The starting design was a nanobody that sat against a largely helical face of its target, a DUF86 domain-containing protein from Actinomycetota. All structures and binding effects described here were computed rather than measured.

Target sequence: MDRKIAKELLHIQGWLERADEIARDGQDTYNRDGLRQEAGDSVMMKIGEAANRFSRLGFVAPERVDWADAVANRNWLIHQYDEIDRELTWTTLVRDLPEWRDALSITFADATAELDET

Starting nanobody: DVQLVESGGGLVQPGGSLRLSCAASGFTISDYKMGWFRQAPGKEREFIGTIYPSDGSTWYAVSEKGRFTISRDNSKNTLYLQMNSLRPEDTAVYYCARLPSFGSHSGLAYWGQGTLVTVSS

Modelled complex:
């Protein structure tokens, strides 16, 4: 595994863990708290930016992970932020991102091992 | 070609039930996050719920909890929306969609043409 890719993967791991923290207190809290909403949007944009770099580097996602989906969502958040759907964003935070975390679990372990060898 | 064709809309009385269908072609629905949306006249499009590719588990918007059920028949490549206890405020065009795994806006989805549901006494 390329060390640059390994570092980006560990950033994604951290952002996926932050997404869980943002959603932990439930949908009512998320819907009333603009700071949580902005934090969730920021996490998704950062994941999309890293996914864009993986696409340029030719790093293939494991099954059930699609870098293009994260990139497209980042582009939407940047250019169309007045049209964000808070119900869809919520489902991403509580279902899709945990599934990505699980699907990437071996990939994250490989990234940790790569960086620990130096 | 990715295509989604909704059917089953129509006129129904308050308190009634209706099942909408969404026939998919060009892809396998069990491989993708699928969802239902609606748009009432003069309103923004509203998310109803989604079904996930892995275990087929479902998630519903808070406002729709308990009245609507999403299901699929993988052998027919078809998505369903069962609507019960219908109310006049459920009057809308109903859309099925193939959703990306990151979804901050429905504009990233593949859409059907929609089917009209009218709930009127």

Residues are numbered sequentially along each chain, not by an antibody scheme. In the binder's CDR3, Phe102 reached into a mostly hydrophobic pocket lined by target Met44, Ile47, Ala70, Leu97 and Trp100, while its neighbours hydrogen-bonded to target Asp69, Asn73 and Thr92. Lys33 in CDR1 formed a salt bridge with target Asp96, CDR2 lay against target Trp90, Thr91 and Arg95, and framework Phe37 and Phe47 covered target Leu88. Each trial was compared with the best design so far, called the parent sequence.

## Trial 1: Ser54→Lys

Ser54→Lys in CDR2 left predicted binding about the same and was not kept. The serine had only grazed target Arg64 and Glu99, and the lysine found no lasting partner for its charge.

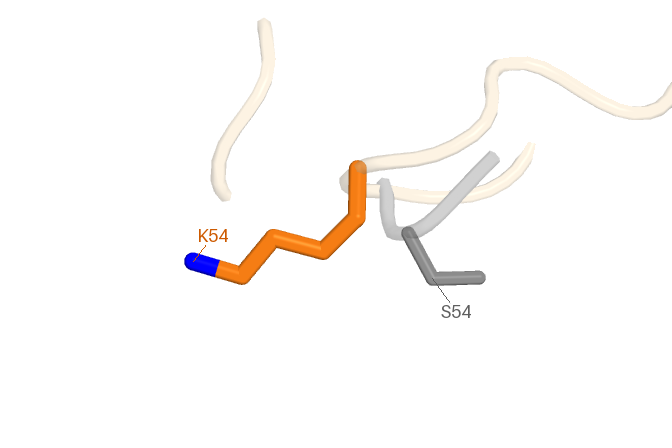
Ser54→Lys, with the old binder laid onto the new pose; old side chains are gray, new ones orange and target residues blue, though none is close enough to appear here. Throughout, dashed lines are the polar contacts of just the one model drawn; some don't hold up in repeat predictions, and the text doesn't count them.

## Trial 2: Tyr52→Leu, Ser101→Asp

Combining Tyr52→Leu in CDR2 with Ser101→Asp in CDR3 made the modelled interaction far weaker. The tyrosine had rested on target Arg95, and the serine had hydrogen-bonded to target Asp69. The variant could not be placed reliably, so repulsion between the new aspartate and Asp69 was only a plausible explanation.

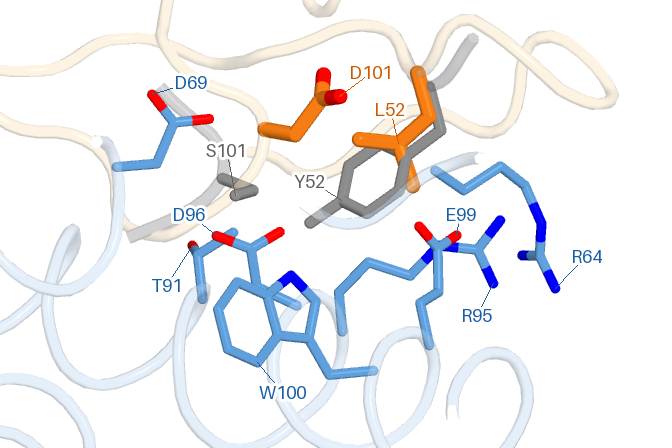
Tyr52→Leu and Ser101→Asp, with target Asp69, Arg95, Asp96 and Glu99.

## Trial 3: Tyr52→Leu, Phe102→Met

With Tyr52→Leu and the CDR3 mutation Phe102→Met, predicted binding hardly moved, and the parent sequence stayed. The leucine gave up packing on target Arg95, while the flexible, nonpolar methionine still reached target Ala70, Leu97 and Trp100. Tolerance of leucine here pointed toward the aspartate as the trouble in trial 2.

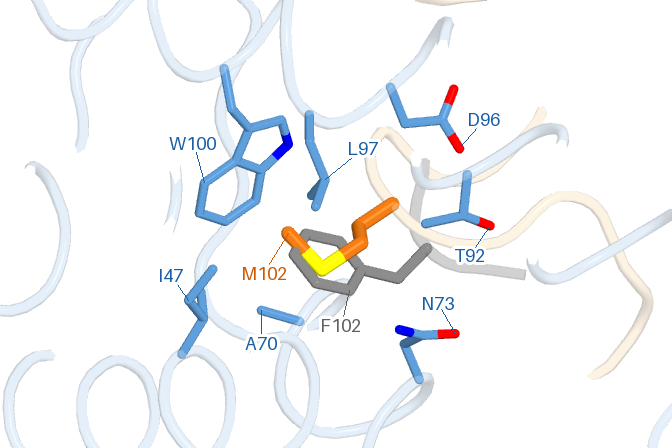
Phe102→Met among target Ile47, Ala70, Asn73, Leu97 and Trp100.

## Trial 4: Lys33→Arg, Phe102→Asn

Lys33→Arg in CDR1 together with Phe102→Asn was expected to hurt. Arginine preserved the salt bridge to target Asp96 and added a hydrogen bond to target Thr91. Asparagine lost touch with target Met44, Ile47 and Leu97, so a small polar group in a greasy pocket seemed the likelier cost.

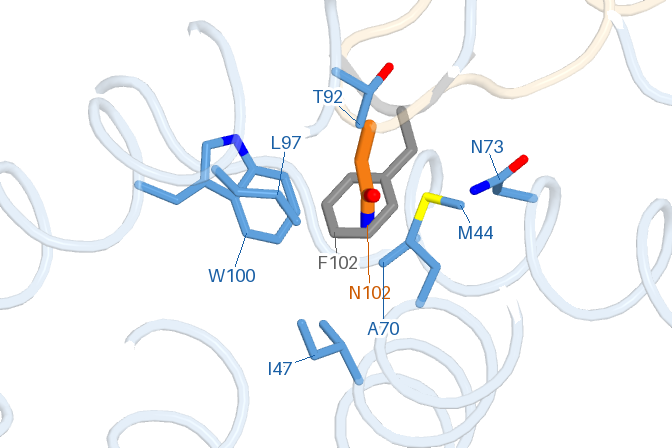
Phe102→Asn, with target Met44, Ile47, Ala70, Leu97 and Trp100.

## Trial 5: Lys33→Tyr, Thr58→Trp

After Lys33→Tyr and the CDR2 mutation Thr58→Trp, predicted binding was much weaker. Tyrosine could not supply the charge that had paired with target Asp96, and tryptophan added bulk where threonine had made no stable contact. No trustworthy pose emerged, and either change could have been responsible.

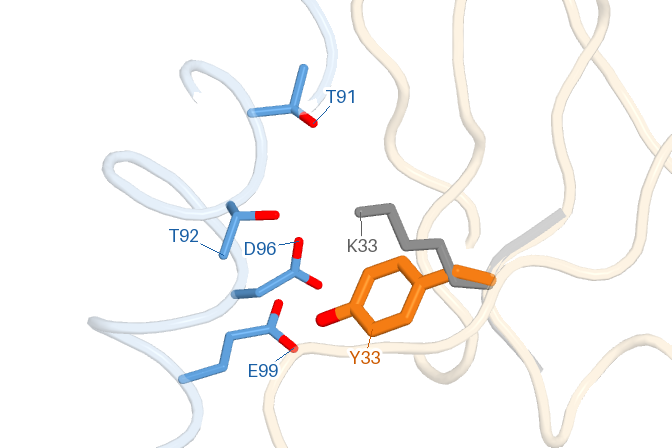
Lys33→Tyr, laid onto the earlier design's pose, near target Thr91, Thr92, Asp96 and Glu99.

## Trial 6: Ser101→Lys

Ser101→Lys made little difference to the modelled interaction and was not adopted. Hydrogen bonds to target Asp69 gave way to salt bridges with target Asp96 and Glu99. A positive charge suited this acidic patch, but binder Phe102 also lost contact with target Met44 and Ile47, so gains and losses may have cancelled.

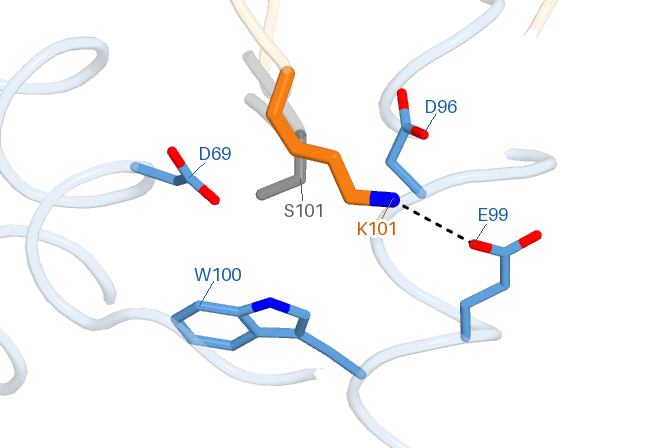
Ser101→Lys beside target Asp69, Asp96, Glu99 and Trp100.

## Trial 7: Phe102→Met, Ser104→Ala

Phe102→Met and Ser104→Ala, both in CDR3, strengthened predicted binding and entered the parent sequence. Methionine touched less of the pocket but held target Ala70, Leu97 and Trp100. Alanine kept the backbone hydrogen bond to target Asn73 and packed against target Thr89, giving up serine's side-chain bond to Asn73 and backbone bond to target Asp85. A nonpolar methyl may have fitted this spot better, although alanine was never tested alone.

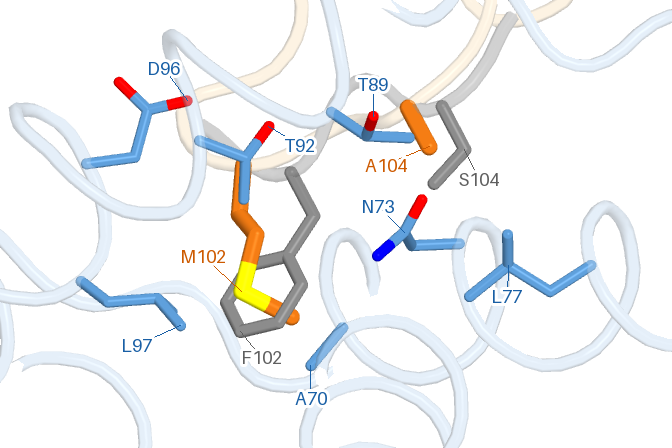
Phe102→Met and Ser104→Ala, with target Ala70, Asn73, Thr89 and Leu97.

## Trial 8: Met102→Phe, Ser106→Ala

The CDR3 pair Met102→Phe and Ser106→Ala weakened the modelled interaction. Phenylalanine added contacts with target Asn73, Thr92 and Asp96, and alanine, like serine, only brushed target Leu88. Binder Ala61 lost its packing on target Glu87, but the contacts offered no clear explanation.

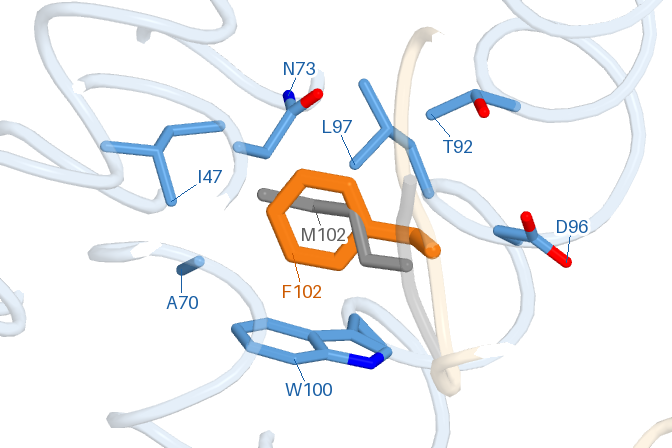
Met102→Phe among target Ala70, Asn73, Thr92, Asp96, Leu97 and Trp100.

## Trial 9: Met102→Trp, Gly103→Asn

Met102→Trp with the adjacent Gly103→Asn was expected to hurt badly. Tryptophan extended to target Met44 and Ile47, and asparagine retained glycine's backbone hydrogen bond to target Thr92. Lost contacts did not explain this result; the large ring or the loss of glycine's flexibility may have strained the loop.

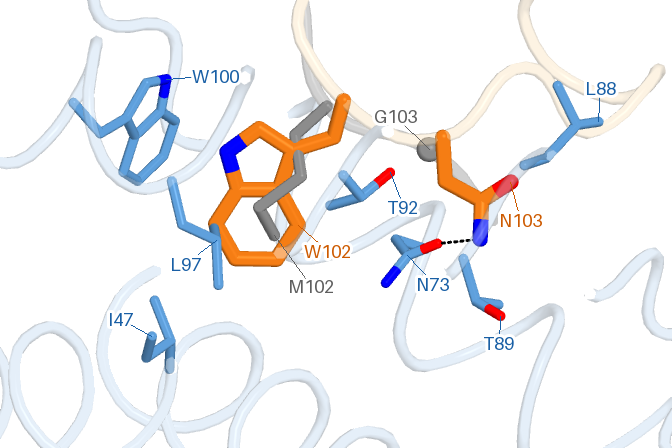
Met102→Trp and Gly103→Asn, with target Ile47, Asn73, Thr92 and Trp100.

## Trial 10: Met102→Tyr, Gly107→Asn

When CDR3 received Met102→Tyr and Gly107→Asn, predicted binding weakened. Tyrosine added contacts with target Ile47 and Asn73, and asparagine leaned on target Trp76, which glycine had scarcely reached. Burying a hydroxyl among nonpolar residues was one possible cost.

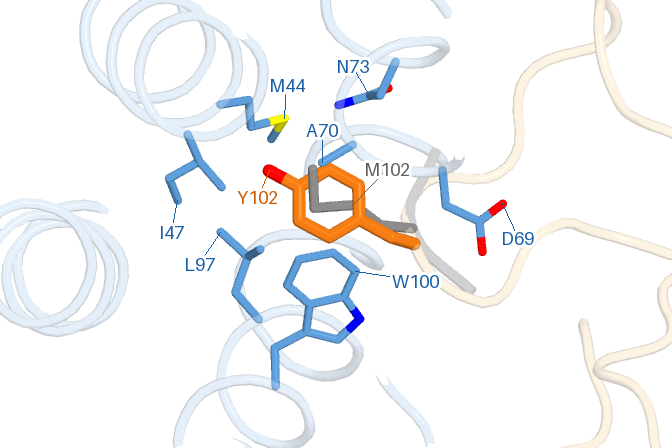
Met102→Tyr, with target Ile47, Ala70, Asn73, Leu97 and Trp100.

## Trial 11: Tyr52→Arg, Met102→Phe

Tyr52→Arg plus Met102→Phe gave a weaker modelled interaction. Arginine formed a salt bridge with target Glu99, but lost tyrosine's hydrogen bond to target Asp96 and brought a like charge near target Arg95. That repulsion may have outweighed any benefit from phenylalanine's broader reach in the pocket.

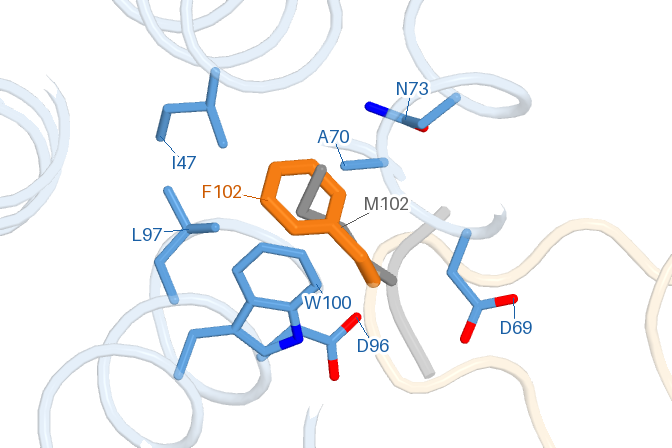
Met102→Phe beside target Ile47, Asp69, Ala70, Leu97 and Trp100.

## Trial 12: Tyr52→Ser, Pro100→Ile

With Tyr52→Ser in CDR2 and Pro100→Ile in CDR3, predicted binding fell sharply. Serine hydrogen-bonded to target Glu99 in place of tyrosine's contacts with target Arg95 and Asp96. Isoleucine lay on target Asp69 as proline had. Losing the aromatic ring, proline's restraint on the loop, or both could have mattered.

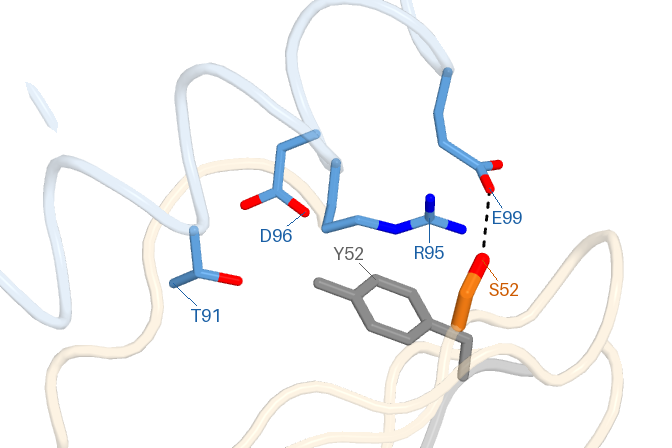
Tyr52→Ser near target Thr91, Arg95, Asp96 and Glu99.

## Trial 13: Tyr52→Gln, Ser101→Met

The mutations Tyr52→Gln and Ser101→Met were together expected to hurt. Glutamine maintained the contacts with target Arg95 and Asp96 and also bonded to target Glu99. Methionine kept only the backbone hydrogen bond to target Asp69, suggesting that serine's hydroxyl was missed. Binder Phe37 also came away from target Leu88, as in the previous two trials.

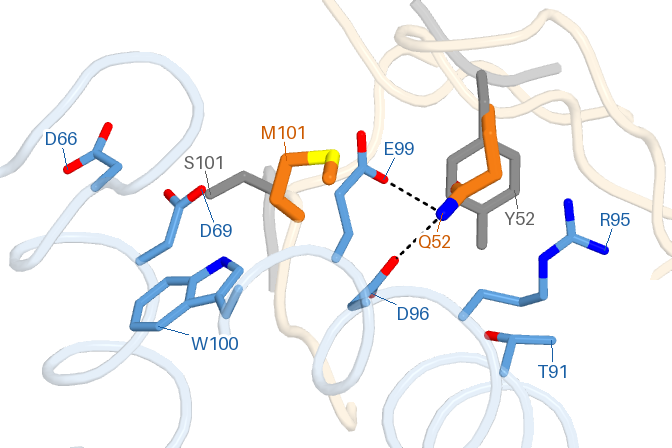
Tyr52→Gln and Ser101→Met, with target Asp69, Arg95, Asp96 and Glu99.

## Trial 14: Ser101→Ala, Leu108→Gly

Introducing Ser101→Ala and Leu108→Gly into CDR3 weakened predicted binding. Alanine lost the hydrogen bonds to target Asp69, and glycine lost leucine's packing on target Ala72 and Asn73. Both removed interactions without replacing them, so both may have contributed.

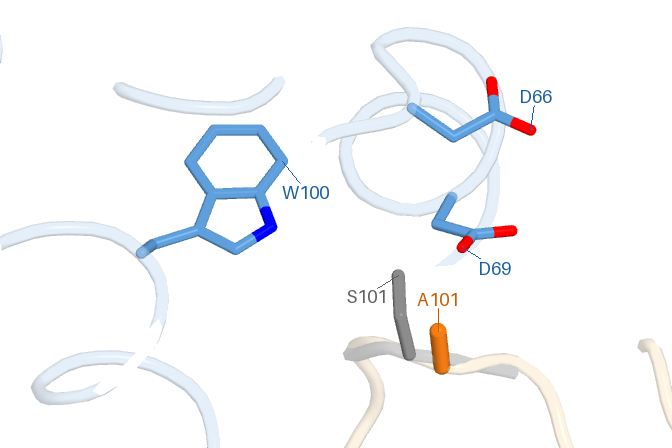
Ser101→Ala beside target Asp66, Asp69 and Trp100.

## Trial 15: Trp59→Leu, Gly107→Pro

With Trp59→Leu in CDR2 and Gly107→Pro in CDR3, the modelled interaction got stronger, and this variant became the parent sequence. Tryptophan had covered target Trp90, Thr91 and Val94, whereas the smaller leucine settled on target Thr91 and Arg95. Glycine had skimmed target Trp76, and proline made no persistent contact. A better-fitting leucine or a stiffer loop could have explained the gain.

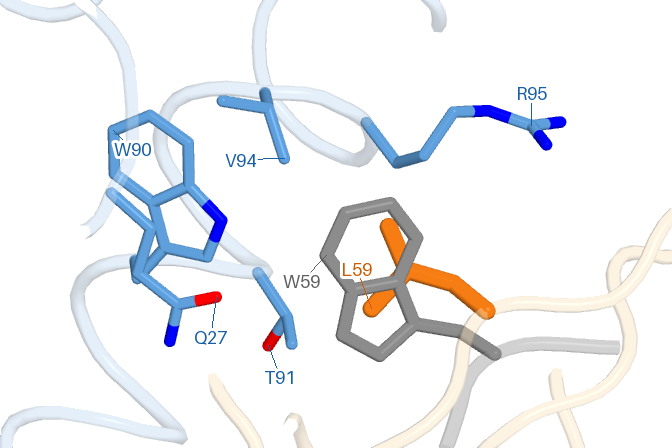
Trp59→Leu, with target Trp90, Thr91, Val94 and Arg95.

## Trial 16: Ser57→Gly

Ser57→Gly in CDR2 was expected to help and was carried forward. Serine's hydrogen bond to target Arg95 disappeared, leaving only a glancing contact, so the contacts did not account for the improvement. Glycine may have allowed a more relaxed backbone conformation.

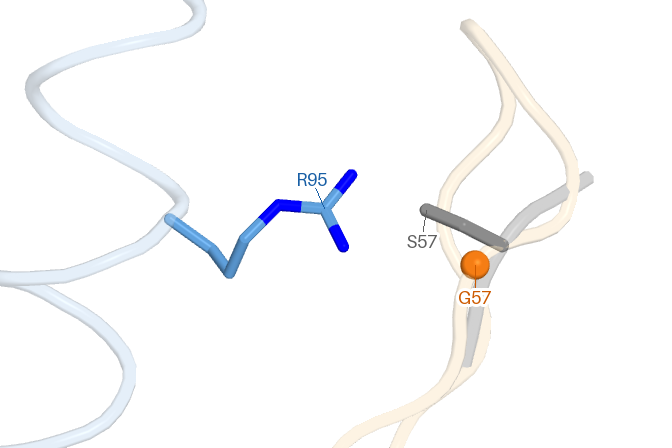
Ser57→Gly next to target Arg95.

## Trial 17: Ser101→Pro, Met102→Phe

Ser101→Pro with Met102→Phe left predicted binding essentially level, and neither was kept. Proline replaced hydrogen bonds to target Asp69 and Trp100 with packing on Asp69, while phenylalanine occupied the pocket. New hydrogen bonds elsewhere, including one from binder Ser54 to target Arg95, may have compensated.

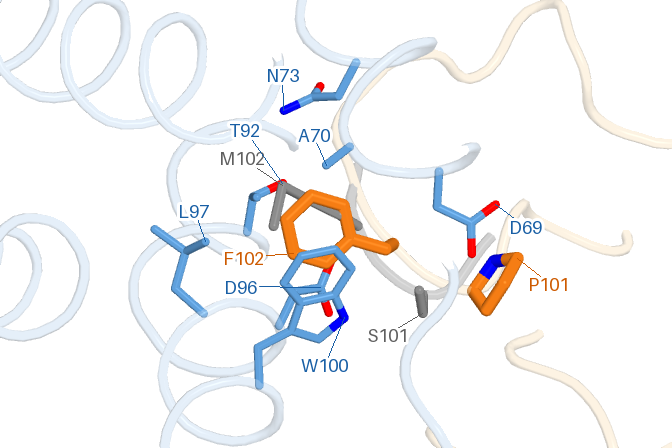
Ser101→Pro and Met102→Phe, with target Asp69, Ala70, Leu97 and Trp100.

## Trial 18: Ser106→Leu

Ser106→Leu in CDR3 made the modelled interaction weaker. Serine had only lightly touched target Ala72, and leucine found no stable partner. The contacts said little, but an exposed hydrophobic side chain may have been unfavourable.

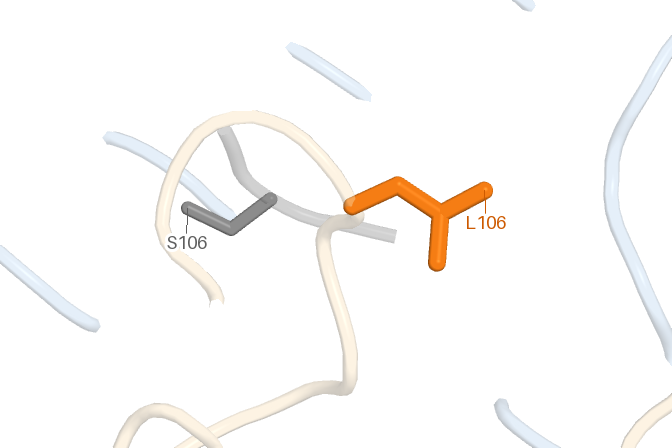
Ser106→Leu, with the old binder laid onto the new pose and no target residue near enough to draw.

## Trial 19: Tyr52→Trp, Asp55→Glu

The CDR2 mutations Tyr52→Trp and Asp55→Glu had no clear effect on predicted binding, so the parent sequence stood. Like tyrosine, tryptophan lay against target Arg95 and hydrogen-bonded to target Asp96. Glutamate lost both aspartate's salt bridge to target Arg95 and its unfavourable closeness to target Glu99, perhaps an even trade.

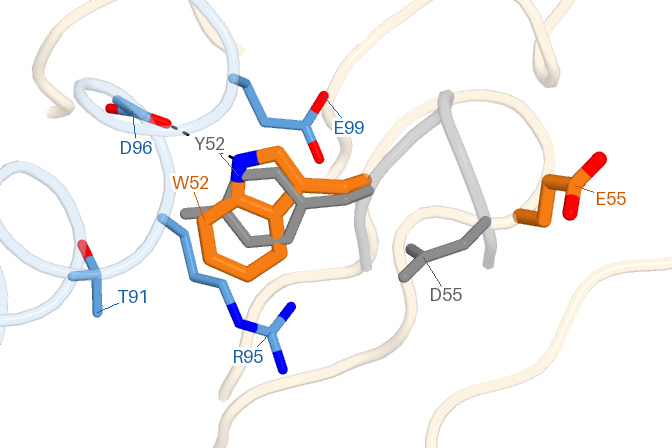
Tyr52→Trp and Asp55→Glu, with target Thr91, Arg95, Asp96 and Glu99.

## The final design and its lessons

The best design came from trial 16 and carried Ser57→Gly, Trp59→Leu, Phe102→Met, Ser104→Ala and Gly107→Pro. Its interface was modelled with confidence, and its predicted binding was far stronger than the starting design's.

Final nanobody: DVQLVESGGGLVQPGGSLRLSCAASGFTISDYKMGWFRQAPGKEREFIGTIYPSDGGTLYAVSEKGRFTISRDNSKNTLYLQMNSLRPEDTAVYYCARLPSMGAHSPLAYWGQGTLVTVSS

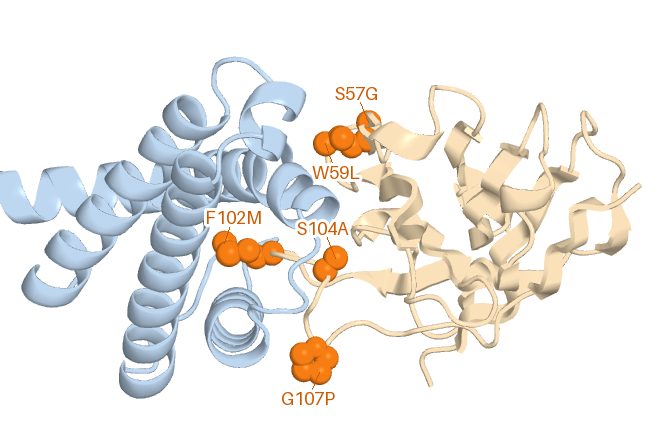
The whole final complex, with the target pale blue, the binder pale orange and the side chains that differ from the start as orange spheres.

The predictions favoured a medium-sized hydrophobic residue at binder position 102, in the pocket around target Ile47, Ala70, Leu97 and Trp100. Methionine served in the best design and phenylalanine was workable, whereas asparagine, tyrosine and tryptophan appeared only in double mutants with weaker predicted binding. Binder position 101 suited a serine bonded to target Asp69 and also tolerated lysine or, in one pairing, proline.

Along the target helix bearing Arg95 and Asp96, the predictions favoured a positive charge at binder position 33 and a hydrogen-bonding aromatic at 52, though leucine was tolerated there once. Binder Phe37, Phe47 and His105 completed the interface around target Leu88. Glycine was preferred at binder position 57, while Ala104, Leu59 and Pro107 had support only from paired mutations.

The changes to avoid, judged mostly from such pairs, were an acid facing target Asp69, a positive charge crowding target Arg95, loss of the salt bridge to target Asp96, and extra bulk at binder positions 103 and 106. Adding contacts did not by itself make predicted binding stronger.